Fitting a minibinder to a helical face of a tetratricopeptide repeat protein

A surface made largely of small side chains gives a binder little to grip. The site on this target, a tetratricopeptide repeat protein from Streptomyces, was mostly helical and rich in alanine and other short residues, with a few aromatic and charged groups among them. The chemical problem was to cover the shallow parts closely while accommodating the larger neighbours.

Target sequence: MKDSVNAATGRAWLACDQPARAVPFLRSRVEATAPAYPRDHLYAVLDLADTVHQCGDGDQARELLDQAEGLIGTVNSQRMVHRFDALSSAVAAA

Starting binder, 87 residues: MSAEELKRRIRRAIETGDPGLSPEELEELIVELALLEGPEVVIQLLIEYLKSSDPEIKRRAASAFKRFRAYLEANPEKFEEPVRRAQ

In silico complex, binder last:
Amino acid sequence: MKDSVNAATGRAWLACDQPARAVPFLRSRVEATAPAYPRDHLYAVLDLADTVHQCGDGDQARELLDQAEGLIGTVNSQRMVHRFDALSSAVAAA
Amino acid sequence: MSAEELKRRIRRAIETGDPGLSPEELEELIVELALLEGPEVVIQLLIEYLKSSDPEIKRRAASAFKRFRAYLEANPEKFEEPVRRAQ
Repeated sequence: MKDSVNAATGRAWLACDQPARAVPFLRSRVEATAPAYPRDHLYAVLDLADTVHQCGDGDQARELLDQAEGLIGTVNSQRMVHRFDALSSAVAAA
Repeated sequence: MSAEELKRRIRRAIETGDPGLSPEELEELIVELALLEGPEVVIQLLIEYLKSSDPEIKRRAASAFKRFRAYLEANPEKFEEPVRRAQ
């Protein structure tokens, strides 16, 4: 199955409010974007972290946020910094 | 049936809940569109309706998406693309 179909499938499951079903497709996006596409990779990592957090997997969410922390400086985006900070706080409080 | 006509019929079914079209018949239209334009085109069309604020449109789109995912998983060979061109 093409990666574009996997990416679209992940987005469809999120639109269905079924994050557990989205996880494997979003993980495929993370693998497909590293390291050649750092802005896309950061988005993919944050999307996956948010999704696994919604599923209750705080350990995976923390691991992904550690990866995102290492990437955040490469994209020079205040929006992504705010997203990272908000998600880090939410995961820490769970 | 053309891709444009397939899209029109699929959209109408999801938007209105056409009682003359069974879930199996809608699935057939969706699969035909996926064979013509690729499964990602179908999924992106359905995402439009999965984001709808109308709960009935959202429900019908979710049902169609779930049926299409089951079809893709049961028939992966129909949607694999050959990438190489023989010379």

All structures and effects on binding described here came from calculation rather than experiment.

At the start, the binder's third helix laid E40 against target V5, I43 against A8, I47 against R11 and A12, and L50 against A12, A15 and C16. On its fourth helix, K58 formed a salt bridge with target D17 and a hydrogen bond to the backbone of A15. Binder F65 covered target A12, W13 and C16, K66 leaned on W13, and R69 hydrogen-bonded to T9 while resting against T9 and F25. Each step mutated the best design so far, called the parent. Mutations always refer to the binder.

The first step combined I47→V, L50→E, L72→F and E81→Y, and predicted affinity was far lower. The variant could not be placed reliably on the target, so its contacts were unknown. Valine shortened the side chain over target R11 and A12, and glutamate put a charge where leucine had covered A12, A15 and C16. Burying that charge was a plausible cost, though the mutations were not tested separately.

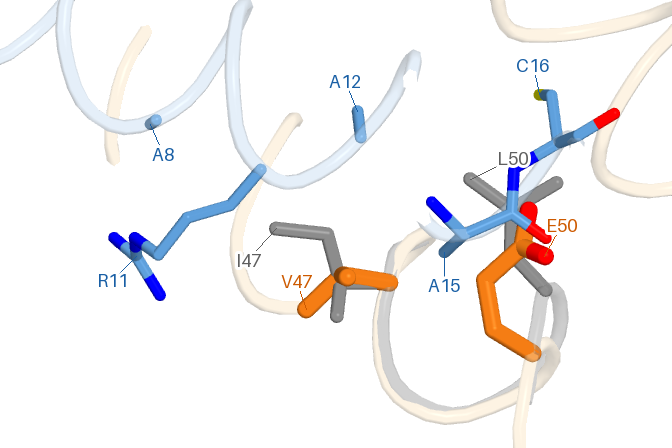
I47→V and L50→E overlaid on the parent's pose near target R11, A12, A15 and C16, with old side chains gray, new ones orange and target residues blue. Each close-up shows one of several predicted models, with close polar atoms joined by dashes; the text counts only contacts that most of the models share.

K51→E with A62→Y was predicted to strengthen binding. On the fourth helix, A62 had scarcely reached target C16, whereas tyrosine lay against it and hydrogen-bonded to Q18. A ring tipped with a hydroxyl suits such a pairing of nonpolar and polar neighbours. Position 51 only grazed target A15 before and after, so tyrosine seemed the likelier contributor. Although K58 lost its backbone hydrogen bond and K66 slipped off target W13, this variant became the parent.

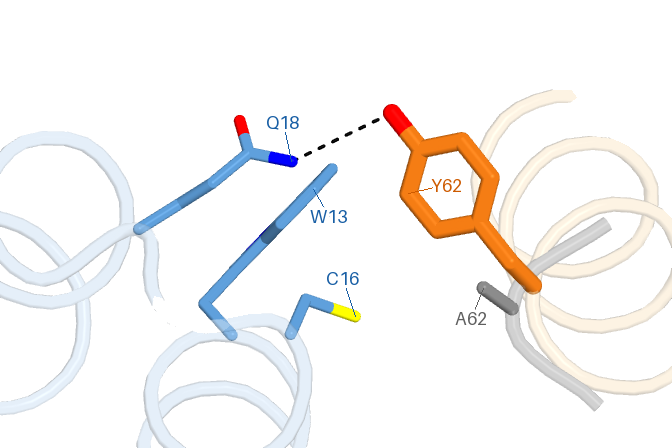
A62→Y beside target W13, C16 and Q18.

Next came K58→Y and K66→M, which gave a predicted loss. Methionine settled against target W13, which the lysine now only brushed, while position 58 traded a faint contact with A15 for one with C16. Meanwhile, binder R69 lost its hydrogen bond to target T9. The added packing may not have repaid that loss, and the parent was kept.

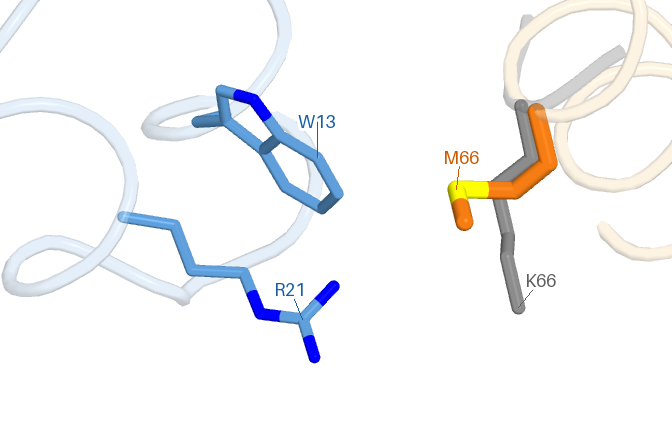
K66→M near target W13 and R21.

E40→Y, I47→W, R69→V and E81→Y together were predicted to weaken binding greatly, and no dependable complex emerged. Large rings replaced side chains already in contact with target S4 and V5, and with R11 and A12, which could have crowded the third helix away. Valine at 69 also lacked arginine's reach and its ability to hydrogen-bond to target T9.

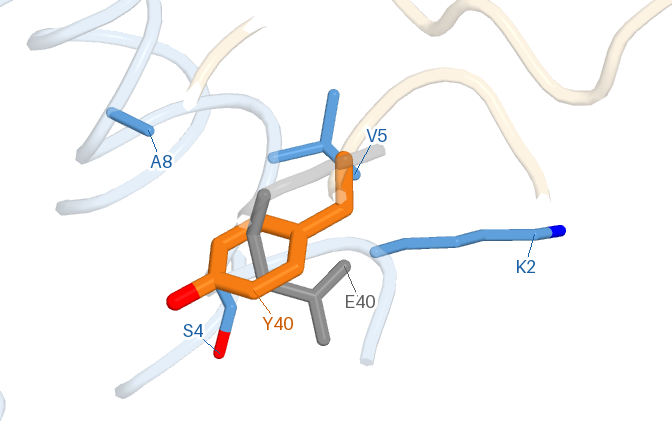
E40→Y near target K2, S4, V5 and A8.

With L50→N, Y62→E, R69→E and E81→L, predicted affinity fell steeply. The binding geometry was uncertain, but the parent showed what was at stake: L50 covered target A12 and C16, Y62 engaged C16 and Q18, and R69 met T9 and F25. All became shorter or more polar groups, which probably shed water less readily against these largely nonpolar surfaces.

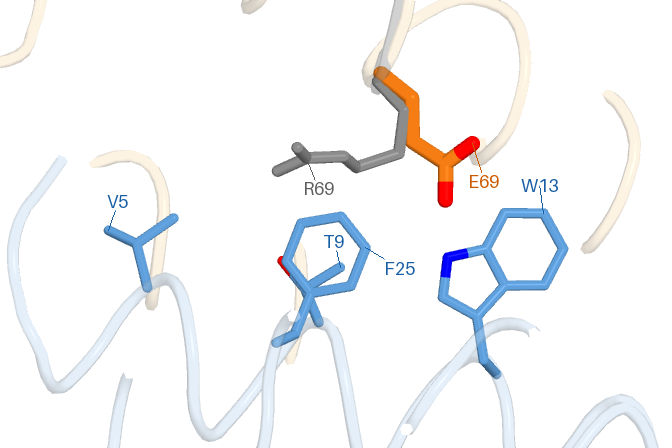
R69→E overlaid on the parent's pose near target T9, W13 and F25.

A step carrying I47→M, K58→R, F65→W and E81→Y produced a large predicted loss, with no trustworthy placement of the binder. I47 had rested on target R11 and A12, and F65 on A12 and W13, while the other positions were peripheral. Both replacements at the centre stayed hydrophobic but changed shape. Nothing showed which mutation was responsible.

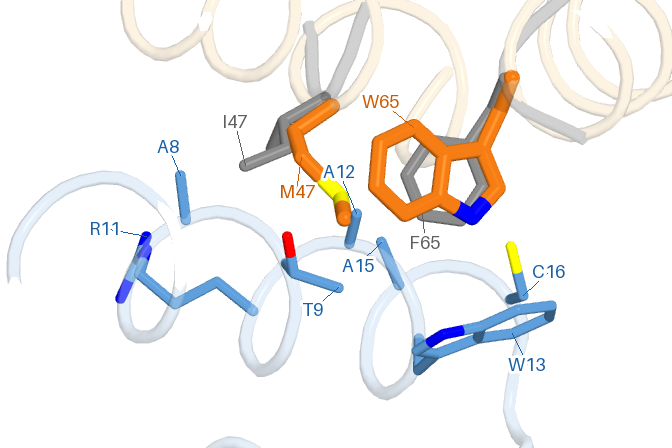
F65→W and I47→M overlaid on the parent's pose near target T9, R11, A12 and W13.

Q44→D, F65→W, R69→F and R84→W raised predicted affinity. On the third helix, Q44 had hardly met target A8, but aspartate formed a salt bridge with R11. Tryptophan at 65 kept the contacts with target A12 and W13 and extended to T9. Phenylalanine at 69 gave up the hydrogen bond to target T9 but lay against T9, W13 and F25, joining aromatic surfaces on both proteins. Position 84 made no lasting contact in either form.

All four were carried into the new parent, with the credit undivided. W65 had also appeared in the preceding step, a reminder that a losing combination can contain a usable mutation.

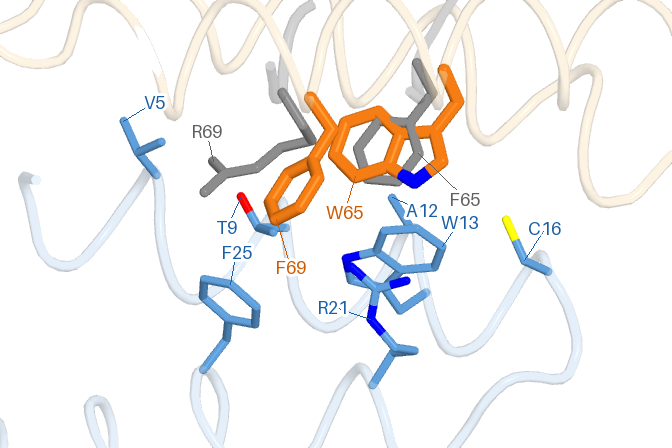
F65→W and R69→F among target T9, A12, W13 and F25.

For E40→M, L50→A and E51→H, the result was a much lower predicted affinity and an unresolved binding mode. In this parent, E40 formed a salt bridge with target K2 and a hydrogen bond to S4, which methionine could not reproduce. Alanine at 50 removed most of the side chain covering target A12, A15 and C16, perhaps leaving a gap that such small residues could not fill.

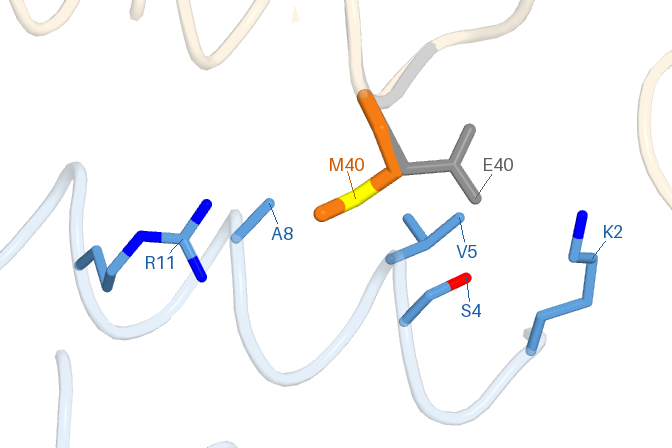
E40→M overlaid on the parent's pose near target K2, S4 and V5.

I43→L, D44→T, E51→A and F69→L were predicted to weaken binding sharply. No convincing complex was available to inspect. Threonine removed the charge paired with target R11, leucine at 69 removed the ring beside W13 and F25, and leucine at 43 altered the branching over A8. Any of these could have mattered, even though the last looked conservative.

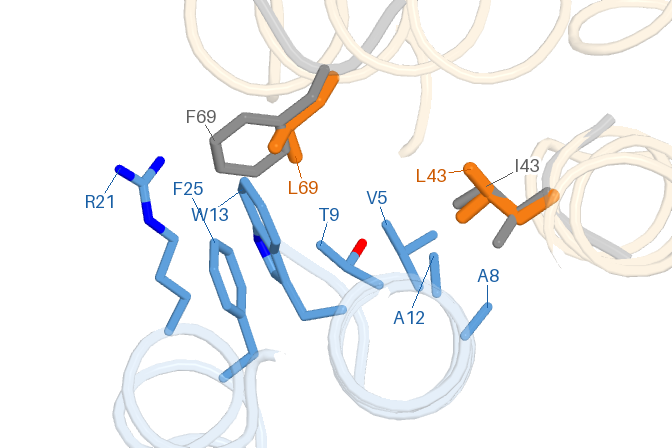
F69→L and I43→L near target A8, T9, W13 and F25.

Changing W65→Y and F69→E brought a large predicted loss and left the binder's position in doubt. Both mutations fell on the pair of rings covering target T9 and W13. Tyrosine offered less surface than tryptophan, and glutamate brought a carboxylate toward target W13 and F25, where it was probably a poor substitute for phenylalanine.

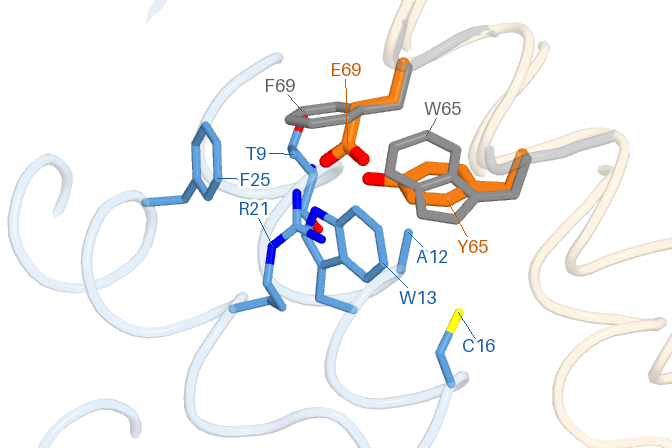
W65→Y and F69→E overlaid on the parent's pose near target T9, A12, W13 and F25.

After I43→D, L50→M and E81→D, predicted affinity was far below the parent's, with no settled arrangement of the two proteins. I43 had lain on target A8, whose methyl group offered nothing to compensate a buried aspartate. That seemed the clearest mismatch, although methionine also reshaped the contact with target A12, A15 and C16.

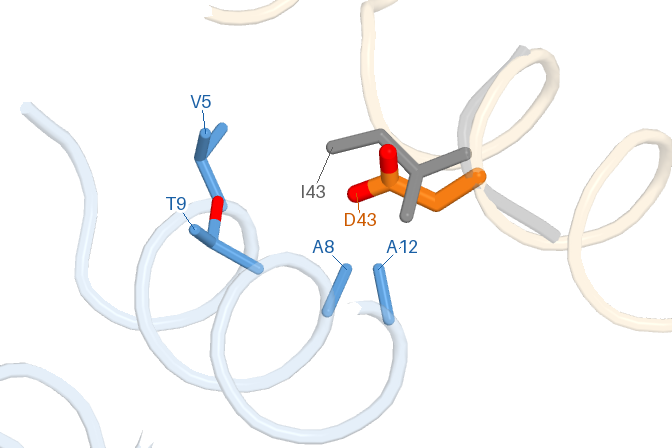
I43→D overlaid on the parent's pose near target V5, A8, T9 and A12.

The combination of P39→N, E40→Q, K58→L and E81→G was predicted to weaken binding severely. Its contacts could not be established. Asparagine replaced a rigid, nonpolar proline that had sat against target V5 on the binder's third helix, and glutamine removed the charge facing target K2. The other two positions had only skimmed the target.

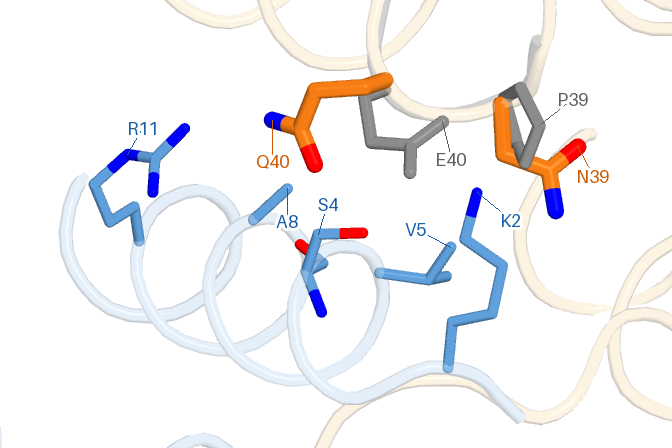
E40→Q and P39→N overlaid on the parent's pose near target K2, S4 and V5.

E40→H and K58→I also gave a large predicted loss, without a reliable bound structure. Histidine put a ring where glutamate had fitted against target K2, S4 and V5. K58 had made only glancing contact with target A15, but a beta-branched isoleucine might have disturbed the fourth helix. The cause remained open.

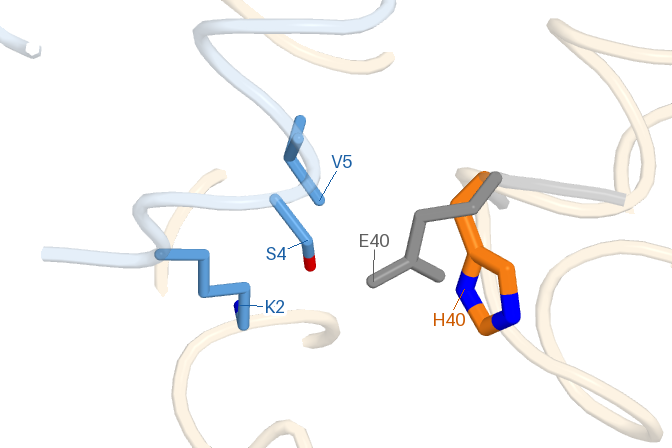
E40→H near target K2, S4 and V5.

K58→Y, F69→M and F79→K lowered predicted affinity. Methionine at 69 kept target T9 but lost W13 and F25, suggesting that a flexible chain could not match the ring's coverage. Y58 and the loop residue K79 made only faint contacts. Elsewhere, binder P39 came off target V5 and E40 lost its salt bridge with K2, so the disturbance extended beyond the mutated positions.

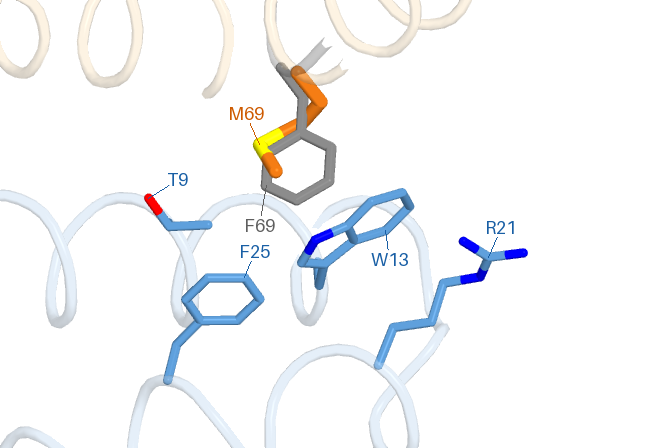
F69→M near target T9, W13, R21 and F25.

K58→R with F79→Y left predicted affinity essentially unchanged. Arginine lost even the weak contact with target A15, and tyrosine grazed K2 just as phenylalanine had. Similar side chains at the rim apparently made little difference, and the parent was retained.

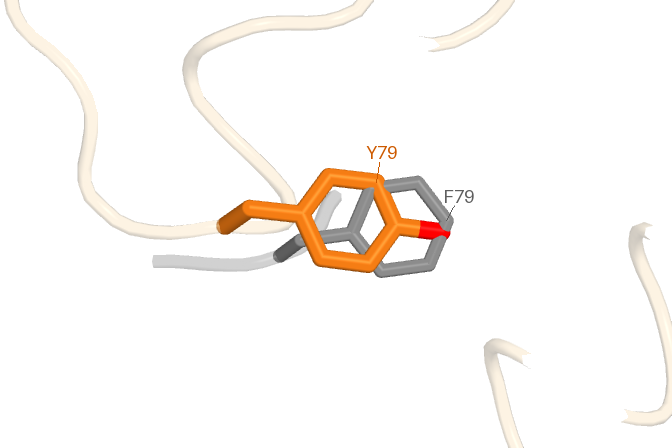
F79→Y, with no target residue close enough to be drawn.

I30→Q, E40→A and K78→L yielded a predicted gain. Alanine gave up the salt bridge with target K2, the hydrogen bond to S4 and the contact with V5, but still nestled against S4. Position 30, on the second helix, stayed clear of the target, and L78 in the loop newly brushed V5. Unmutated residues gained contacts: binder I43 reached target T9, and F79 settled onto V5 and T9.

A smaller residue at 40, a more hydrophobic loop, or both may have allowed a closer fit. The glutamate's polar bonds were evidently dispensable here, so their removal alone was a doubtful explanation for the earlier losses. All three mutations entered the parent.

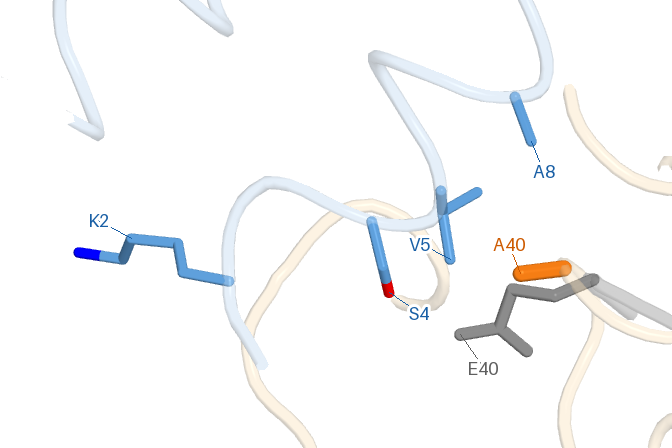
E40→A near target K2, S4, V5 and A8.

With D44→L and F69→I, predicted affinity was far lower. Leucine exchanged the salt bridge with target R11 for contact with A8. Isoleucine only grazed target T9 and W13 and no longer reached F25. Binder P39, A40 and F79 also lost contact with target V5, S4 and T9, respectively. Hydrophobicity alone apparently could not replace a matched charge and a broad ring.

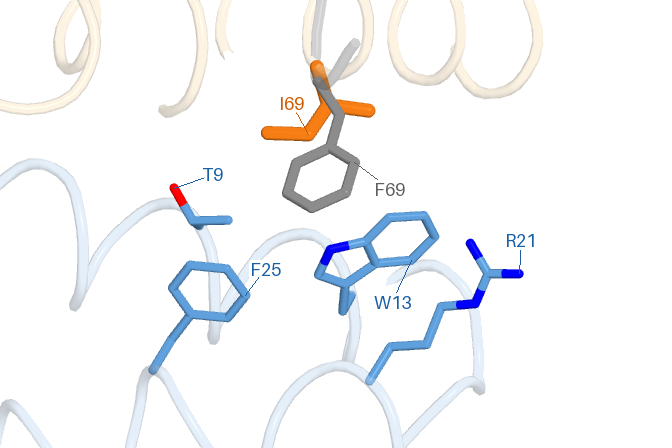
F69→I near target T9, W13, R21 and F25.

The best design was therefore the parent carrying I30→Q, E40→A, Q44→D, K51→E, A62→Y, F65→W, R69→F, K78→L and R84→W. Its predicted affinity was far higher than that of the starting binder, and its interface was modelled with confidence.

Final binder sequence: MSAEELKRRIRRAIETGDPGLSPEELEELQVELALLEGPAVVIDLLIEYLESSDPEIKRRAYSAWKRFFAYLEANPELFEEPVWRAQ

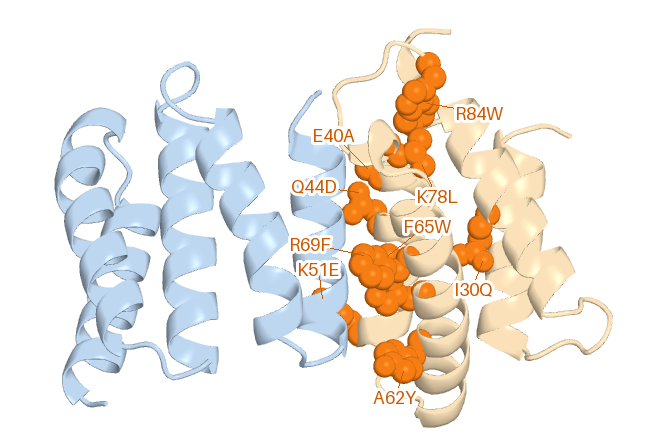
The whole final complex, with the target pale blue, the binder pale orange and side chains that differ from the start as orange spheres.

For this target, the predictions favored a close nonpolar cover over the small residues, with binder P39 on target V5, I43 on A8 and T9, I47 on R11 and A12, and L50 on A12, A15 and C16. A small alanine at 40 suited target S4. Aromatic side chains carried much of the rest: binder W65 and F69 around target T9 and W13, F69 reaching F25, and F79 covering V5, N6, T9 and F25. Polar groups fitted where they had partners, as with binder D44 opposite target R11 and the hydroxyl of Y62 beside Q18.

The predictions argued against charge at binder positions 43 and 50, bulky replacements at 40, reshaping I47, and exchanging F69 for an aliphatic or acidic residue, while changes at 58 and 81 never appeared in a gain. Because mutations always came in groups, these preferences remained inferences. Overall, the modelled site favored shape-matched nonpolar side chains, with rings around its own aromatics and paired polar groups at the edges.